Client: My target is the host nuclease inhibitor GamL from Yersiniaceae: MNPHMNYDRTEDVQESKAAYQQARNEWIRDKADELAKKWPEQLSTFANPFLRVSLGLYDDESQDAYAEMVEKLCIAQATKQAIDNEWMNGTFREVA

My starting design is a minibinder of 94 residues: MSARKRQLFIKAGIGRLFLEFLREKAEAIEDEEEREEILREIDEAEEELEDYVREEGLETPEEPSDNAEDILVEIFLRIWEILEKIRRILAAQS

In silico complex, binder last:
């Protein structure tokens, strides 16, 4: 009997958990990218130009802050969907 | 103003713009009861955002709390949920 085979049983369990978590993270990222397409790419699309100007939201820094916030929101929403899927169906993936 | 605080202030302003965008979208809701419910949710999110700006001291020299970013993400998730409701209502109308 190969002693490394017995040792590998514990490593297989840890590798399965890591593989699950990696697949879950990839699904979340892909879902978040999909969700992000539902948001306007440009901050200027939320066109109240007087409000934008009065709040100082017309430069590249504001556009970058917008893009970062959309990314964070989409990650948070995709994570919530993964958790809901796991609760309902036993997997982070959507059931067809 | 610190770089961290400047970023929070900019993002809070983006939240204000987004809430006005939602009000404009809500005008397309044909059912008066649904439209009024959505507008009430938008009003509540706006109040929460303005309370956040005051409580975190974003218009003062004070440093925001350690969890200020997480709180702001929660407010934007609420705003996102309102957007999704509007989208579902409008899709059902067409």
């Amino acid at each position: 009997m190969n002693p490394h085979m017995n040792y590998d049983r514990t490593e297989d369990v840890q590798e399965s958990k890591a593989a699950y978590q990696q697949a879950r993270n990839e699904w979340i990222r892909d879902k978040a990218d999909e969700l992000a397409k539902k948001w306007p790419e440009q901050l200027s699309t939320f066109a109240n130009p007087f409000l934008r100007v009065s709040l100082g939201l017309y430069d590249d820094e504001s556009q970058d802050a917008y893009a970062e916030m959309v990314e964070k929101l989409c990650i948070a929403q995709a994570t919530k969907q993964a958790i809901d899927n796991e609760w309902m169906n036993g997997t982070f993936r959507e059931v067809a | 103003m610190s770089a961290r605080k400047r970023q929070l202030f900019i993002k809070a302003g983006i939240g204000r713009l987004f809430l006005e965008f939602l009000r404009e979208k809500a005008e397309a809701i044909e059912d008066e009861e649904e439209r009024e419910e959505i507008l009430r949710e938008i009003d509540e999110a706006e109040e929460e955002l303005e309370d956040y700006v005051r409580e975190e001291g974003l218009e003062t020299p004070e440093e925001p709390s350690d969890n200020a970013e997480d709180i702001l993400v929660e407010i934007f998730l609420r705003i996102w949920e309102i957007l999704e409701k509007i989208r579902r209502i409008l899709a059902a109308q067409s």

What does the site look like?

Consultant: It is largely helical, with a hydrophobic surface that includes target Trp39, Leu43, Phe46, Leu57, Ala65, Tyr66, Met69 and Leu73, bordered by charged residues such as Glu61 and Glu68. The binder lays helices 1 and 3 against it. All structures and outcomes here are computed, and none is confirmed by experiment. Each design is made from and compared with the best so far, called the reference.

Client: What happens with Phe18 to Gln, Leu77 to Pro and Glu84 to Ala?

Consultant: Phe18, in helix 1, touches target Trp39 and Phe46. In helix 3, Leu77 meets target Leu73 and Ala76, while binder Glu84 has no steady partner. Predicted binding is greatly reduced, and no reliable pose emerges. Proline may disrupt the helix and glutamine may weaken hydrophobic packing, but their effects cannot be separated.

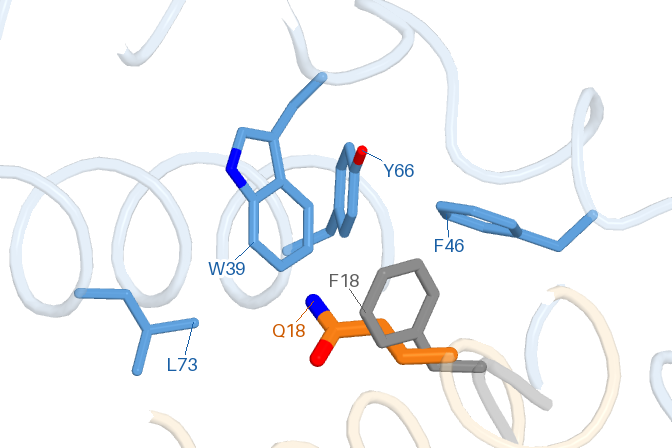
Phe18 to Gln, overlaid on the earlier pose near target Trp39 and Phe46, with the old side chain gray, the new one orange and target residues blue. Dashes in these pictures mark polar contacts in a single prediction; the text follows the consensus of the predictions, so the two can differ.

Client: How about Gln7 to Leu, Lys11 to Tyr and Val73 to Thr?

Consultant: In helix 1, Gln7 hydrogen bonds to target Glu61, and Lys11 lies against target Ala65 and Met69 while pairing with Glu68. Binder Val73 only grazes target Leu73 and Ala76. The design is predicted to bind worse, with an uncertain placement. Losing the salt bridge is one plausible cause.

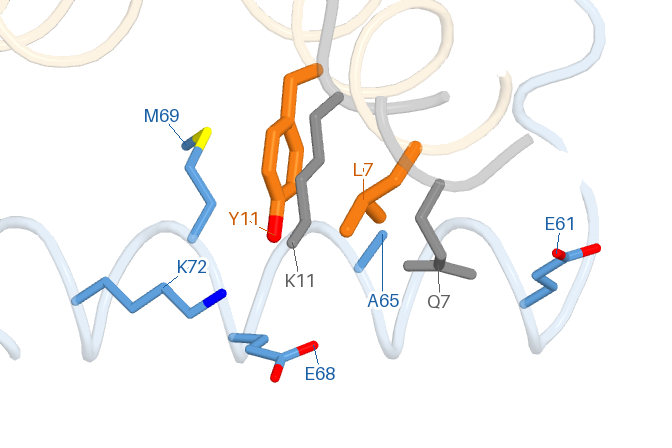
Lys11 to Tyr and Gln7 to Leu, near target Glu61, Glu68 and Met69.

Client: And Gly13 to Phe?

Consultant: This helix 1 glycine just brushes target Leu55 and Leu57. The replacement is predicted to be harmful. No dependable pose shows why, though there may be too little room for a ring.

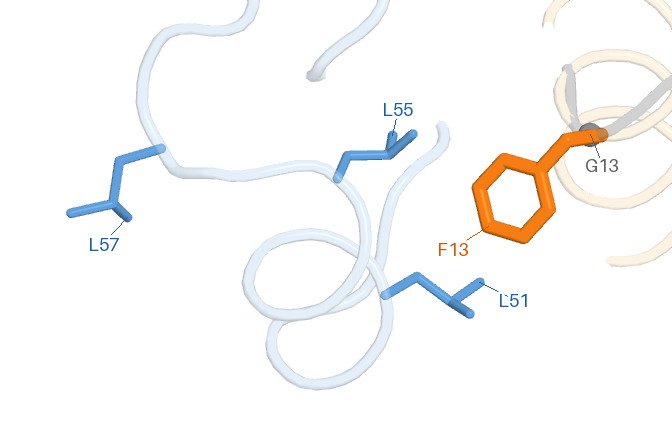
Gly13 to Phe, near target Leu51, Leu55 and Leu57.

Client: What about Arg6 to Gln, Phe76 to Asp and Trp80 to Gln?

Consultant: Arg6 forms a salt bridge with target Glu61. On helix 3, Phe76 covers target Met69 and Leu73, and Trp80 meets target Trp39 and Gln77. Predicted binding is sharply reduced, leaving the pose unresolved. Removing both aromatic rings and a charge pair probably strips away too much interface.

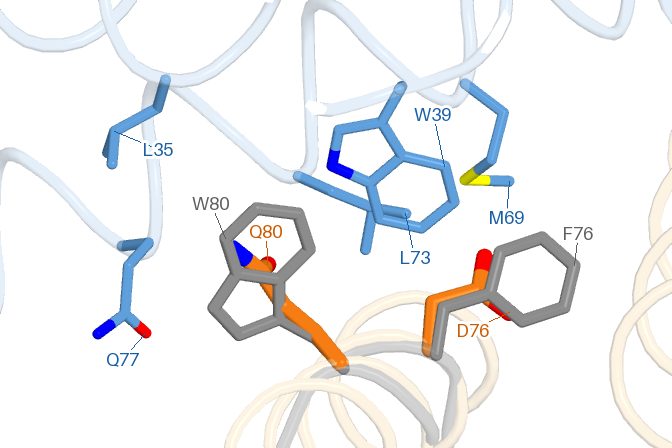
Trp80 to Gln and Phe76 to Asp, overlaid on the earlier pose near target Trp39, Met69 and Leu73.

Client: How do Lys11 to Asn, Leu17 to His and Phe21 to Met fare?

Consultant: Along helix 1, Lys11 pairs with target Glu68, Leu17 touches target Leu43, Leu51, Arg52 and Leu57, and Phe21 rests on target Phe46. Together the replacements are predicted to be very harmful. The new contacts are uncertain, but a lost salt bridge and a polar ring among leucines could both contribute.

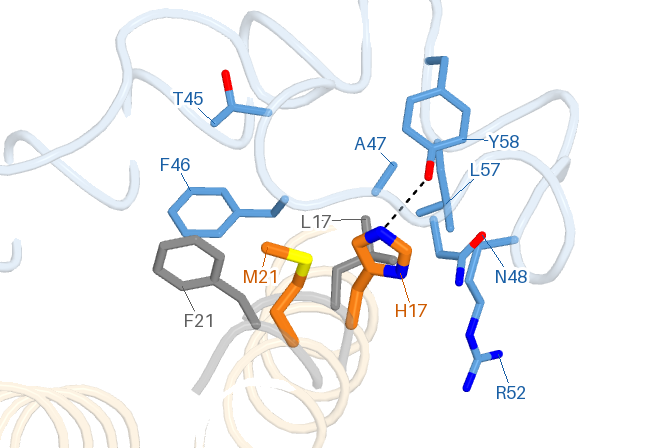
Leu17 to His and Phe21 to Met, near target Phe46, Arg52 and Leu57.

Client: What does Gln7 to Tyr do?

Consultant: Gln7 supplies that hydrogen bond to target Glu61. Predicted binding is essentially unchanged, so the reference stays. Tyrosine leans on target Glu61 and Ala65, and binder Glu69 gains a salt bridge with target Lys72 but nears the like charge of target Glu68. The gains and losses may cancel.

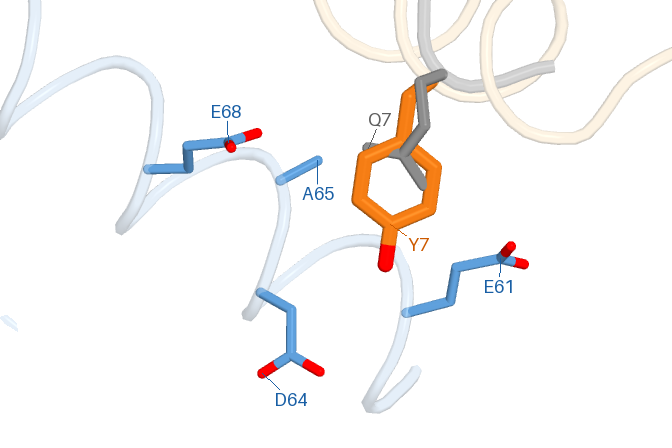
Gln7 to Tyr, near target Glu61 and Ala65.

Client: And Ile14 to Thr, Phe18 to Tyr and Phe21 to Asp?

Consultant: Ile14, in helix 1, nestles among target Leu43, Leu57, Ala65 and Tyr66, and both phenylalanines touch target Phe46. This design is predicted to bind worse and has no trustworthy pose. Each replacement adds polarity, which probably suits this oily patch poorly.

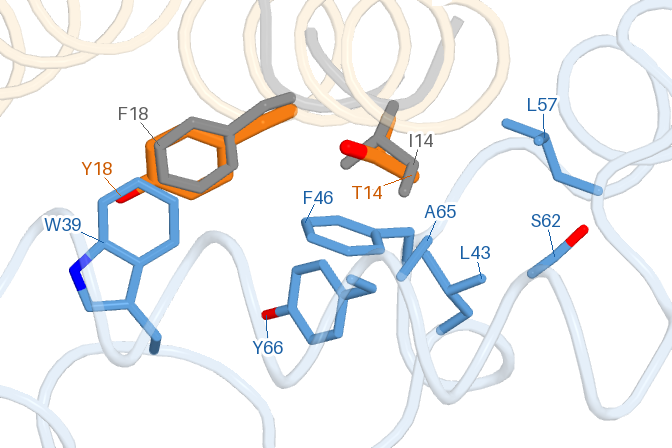
Ile14 to Thr and Phe18 to Tyr, near target Trp39, Leu43, Phe46 and Tyr66.

Client: What about Leu72 to Tyr?

Consultant: Leu72, in helix 3, touches target Met69. The replacement is predicted to be harmless, though it is not kept. Tyrosine preserves the contact, and binder Phe76 now reaches target Trp39. The position seems to have room for a larger side chain without profiting from it.

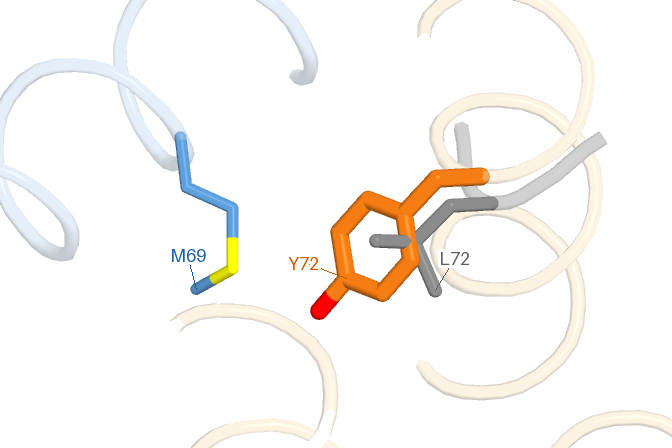
Leu72 to Tyr, beside target Met69.

Client: And Phe76 to His?

Consultant: Phe76 lies across target Met69 and Leu73. Predicted binding is about unchanged, and the reference stands. Histidine keeps both contacts, suggesting that a more polar ring can serve. Elsewhere, binder Ile14 gains contact with target Met69, binder Leu72 loses it, and binder Gln7 loses its hydrogen bond.

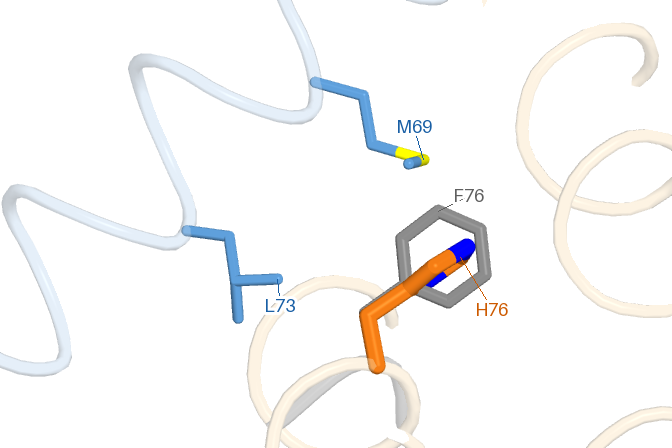
Phe76 to His, near target Met69 and Leu73.

Client: How does Phe18 to Leu fare?

Consultant: Phe18 sits against target Trp39 and Phe46. The design is predicted to bind better and becomes the reference. Leucine touches the same residues, and binder Glu84 gains a salt bridge with target Lys38. A smaller hydrophobic side chain may fit more comfortably against those rings.

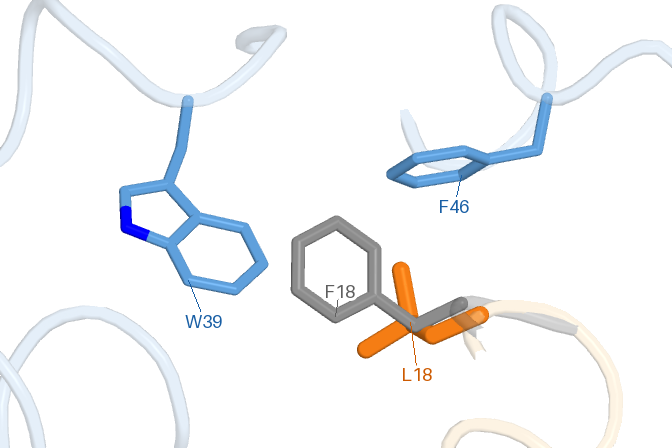
Phe18 to Leu, near target Trp39 and Phe46.

Client: What about Gly13 to Pro, Ile14 to Met and Phe21 to Trp?

Consultant: Gly13 skims target Leu55 and Leu57, Ile14 occupies the pocket by target Leu43 and Tyr66, and Phe21 meets target Phe46. Predicted binding is reduced. Proline touches target Leu57, methionine adds target Ser62 and tryptophan adds target Pro40, so the contacts do not explain the loss. Proline may strain helix 1.

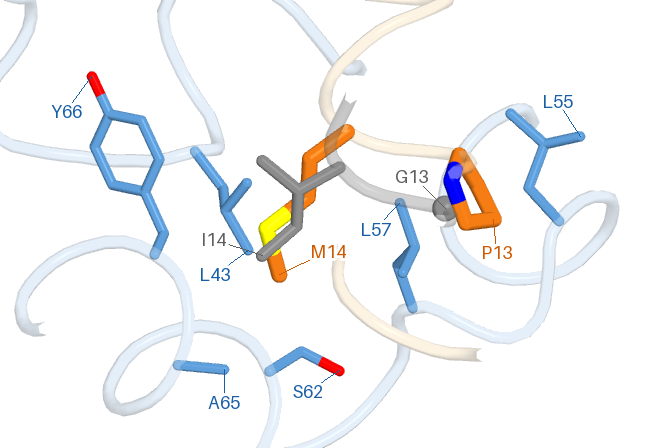
Ile14 to Met and Gly13 to Pro, near target Leu43, Leu57 and Ser62.

Client: And Ala3 to Pro, Phe21 to Asn and Lys25 to Leu?

Consultant: Of these helix 1 residues, only Phe21 has a steady partner, target Phe46. Predicted binding is greatly improved, and all three replacements enter the reference. Asparagine still touches target Phe46, while the other two remain without lasting contacts. Binder Gln7 and Arg87 lose hydrogen bonds, and binder Glu84 its salt bridge. The contacts do not account for the gain, and no single replacement can take the credit.

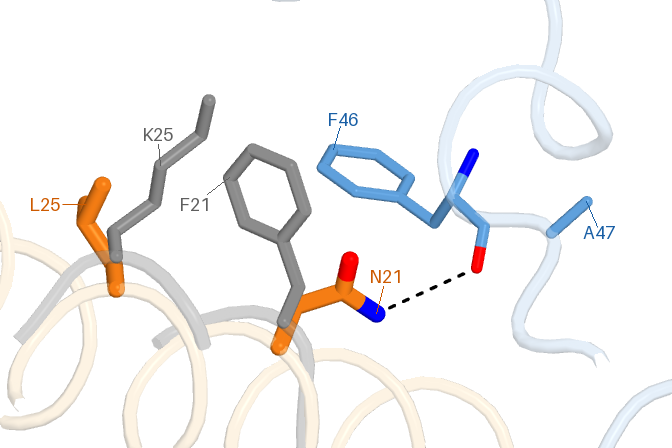
Phe21 to Asn and Lys25 to Leu, with target Phe46 and Ala47.

Client: What does Leu77 to Gln do?

Consultant: In this reference, binder Leu77 rests against target Leu73 and Gln77. The replacement is predicted to be very harmful. The new side chain retains only target Leu73. Polar contacts return at binder Gln7 and Glu84, but apparently cannot make up for leucine's hydrophobic packing.

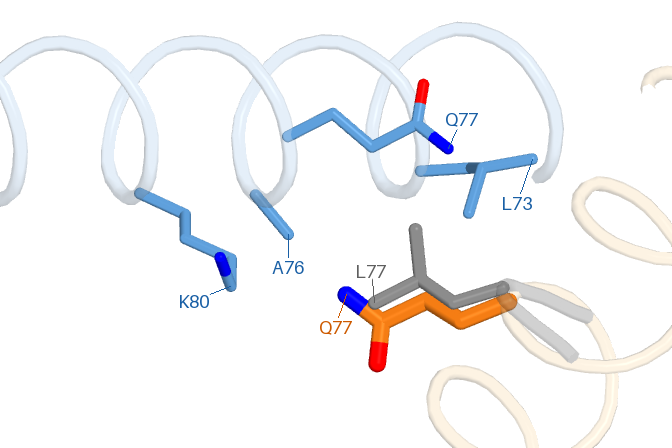
Binder Leu77 to Gln, near target Leu73, Ala76 and Gln77.

Client: How about Ile14 to Tyr?

Consultant: Ile14 is surrounded by target Leu43, Leu57, Ala65 and Tyr66. The design is predicted to bind far worse and cannot be placed reliably. The pocket is probably too tight for a rigid ring carrying a hydroxyl.

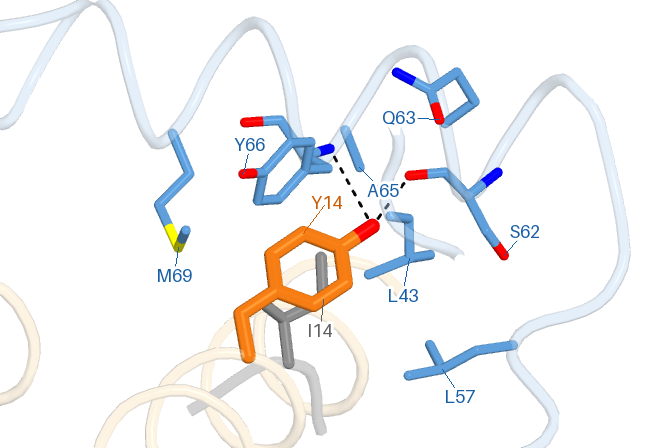
Ile14 to Tyr, near target Leu43, Leu57, Ala65 and Tyr66.

Client: And Glu62 to Lys?

Consultant: Glu62 lies in a binder loop with no consistent target contact. The replacement is predicted to be helpful and is carried forward. Lysine has no steady partner either, but binder Glu74 gains a salt bridge with target Lys80. The benefit may be indirect, perhaps through a less negative binder facing an acidic target.

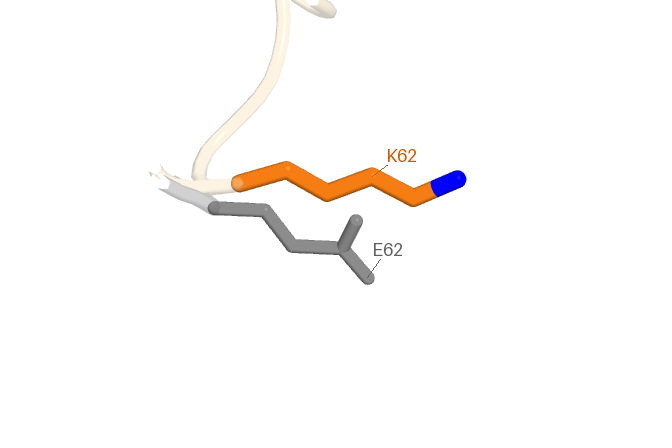
Glu62 to Lys, with no target residue near enough to draw.

Client: What about Leu17 to Lys, Leu77 to Glu and Trp80 to Leu?

Consultant: Leu17 now touches target Phe46, Leu51 and Leu57. Binder Leu77 meets target Leu73, Gln77 and Lys80, and binder Trp80 spans target Leu35, Trp39, Leu73, Cys74 and Gln77. Predicted binding is greatly reduced, with no settled pose. Charges on hydrophobic surfaces and the loss of the large ring are all plausible causes.

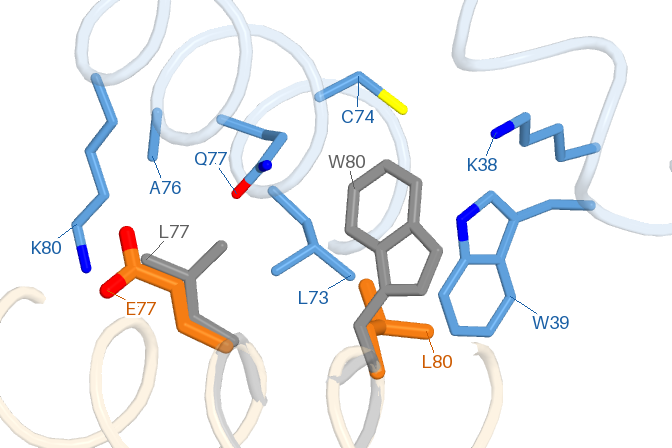
Trp80 to Leu and Leu77 to Glu, overlaid on the earlier pose near target Trp39, Leu73 and Gln77.

Client: How does Ile14 to Phe fare?

Consultant: Ile14 still contacts target Leu43, Leu57, Ala65 and Tyr66. This design is predicted to bind much worse. Phenylalanine keeps only target Leu43 and Tyr66, and binder Asn21 loses target Phe46. Since the ring fares poorly with or without a hydroxyl, shape is the likely problem.

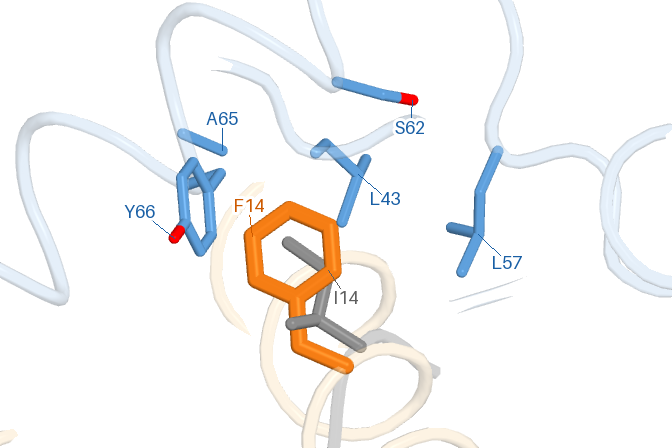
Ile14 to Phe, near target Leu43, Leu57, Ala65 and Tyr66.

Client: And Ile10 to Tyr, Lys11 to His and Glu20 to Ile?

Consultant: On helix 1, Ile10 touches target Glu61, Ser62 and Ala65, Lys11 pairs with target Glu68, and Glu20 meets target Leu51. The combination is predicted to be very harmful. The binder shifts to a different pose, with tyrosine on target Ala65, histidine on target Met69 and isoleucine lacking a steady partner. Added bulk and the lost salt bridge may unseat the helix.

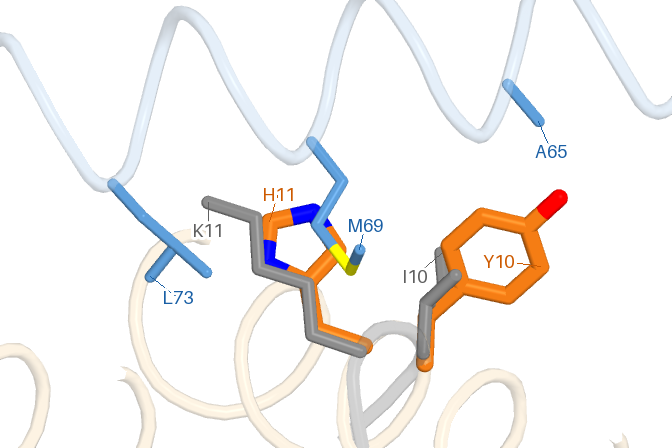
Lys11 to His and Ile10 to Tyr, with the old binder overlaid on the new pose near target Ala65 and Met69.

Client: What does Trp80 to Phe do?

Consultant: Trp80 reaches from target Leu35 and Trp39 across to Leu73, Cys74 and Gln77. Predicted binding is sharply reduced. Phenylalanine misses target Leu35 and Cys74, and binder Glu74 loses its salt bridge. The smaller ring probably leaves this hollow underfilled.

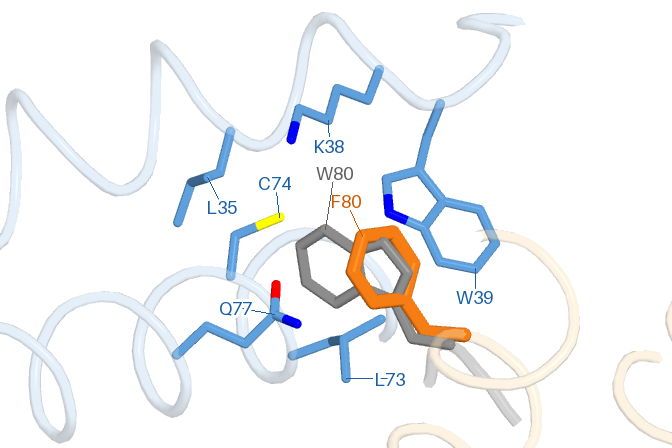
Trp80 to Phe, near target Leu35, Trp39, Leu73 and Cys74.

Client: Which design is best overall?

Consultant: It carries Ala3 to Pro, Phe18 to Leu, Phe21 to Asn, Lys25 to Leu and Glu62 to Lys. It has a confidently modelled interface and is predicted to bind far better than the start: MSPRKRQLFIKAGIGRLLLENLRELAEAIEDEEEREEILREIDEAEEELEDYVREEGLETPKEPSDNAEDILVEIFLRIWEILEKIRRILAAQS

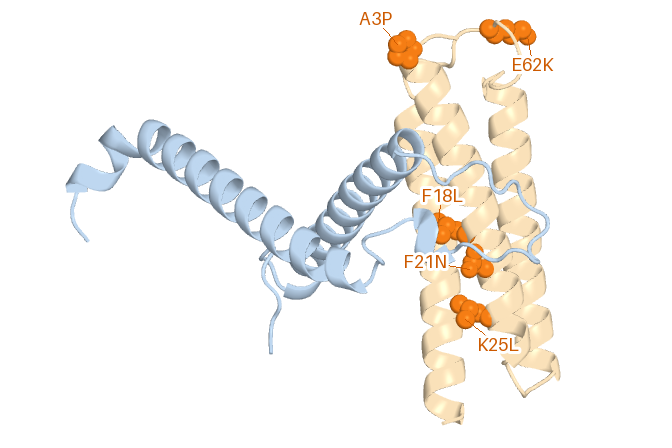
The final complex, with the target pale blue, the binder pale orange and side chains that differ from the start as orange spheres.

Client: So what does this target want from a binder?

Consultant: The predictions favor closely fitting hydrophobic side chains on two helices. The clearest cases are binder Ile14 in its compact pocket, Leu77 against target Leu73, and the broad ring of Trp80 beside target Trp39. At binder position 18 they prefer leucine to phenylalanine, and at loop position 62 lysine to glutamate. Binder Pro3, Asn21 and Leu25 are favored as a set.

Binder Ile10, Leu17 and the salt bridges from Arg6 and Lys11 to target Glu61 and Glu68 look worth keeping, though that evidence comes only from combined replacements. Binder positions 7 and 72 tolerate tyrosine, and 76 tolerates histidine. The predictions argue against phenylalanine at 13, aromatic rings at 14, a polar side chain at 77 and a smaller ring at 80. Less directly, they also disfavor proline in the middle of either binding helix.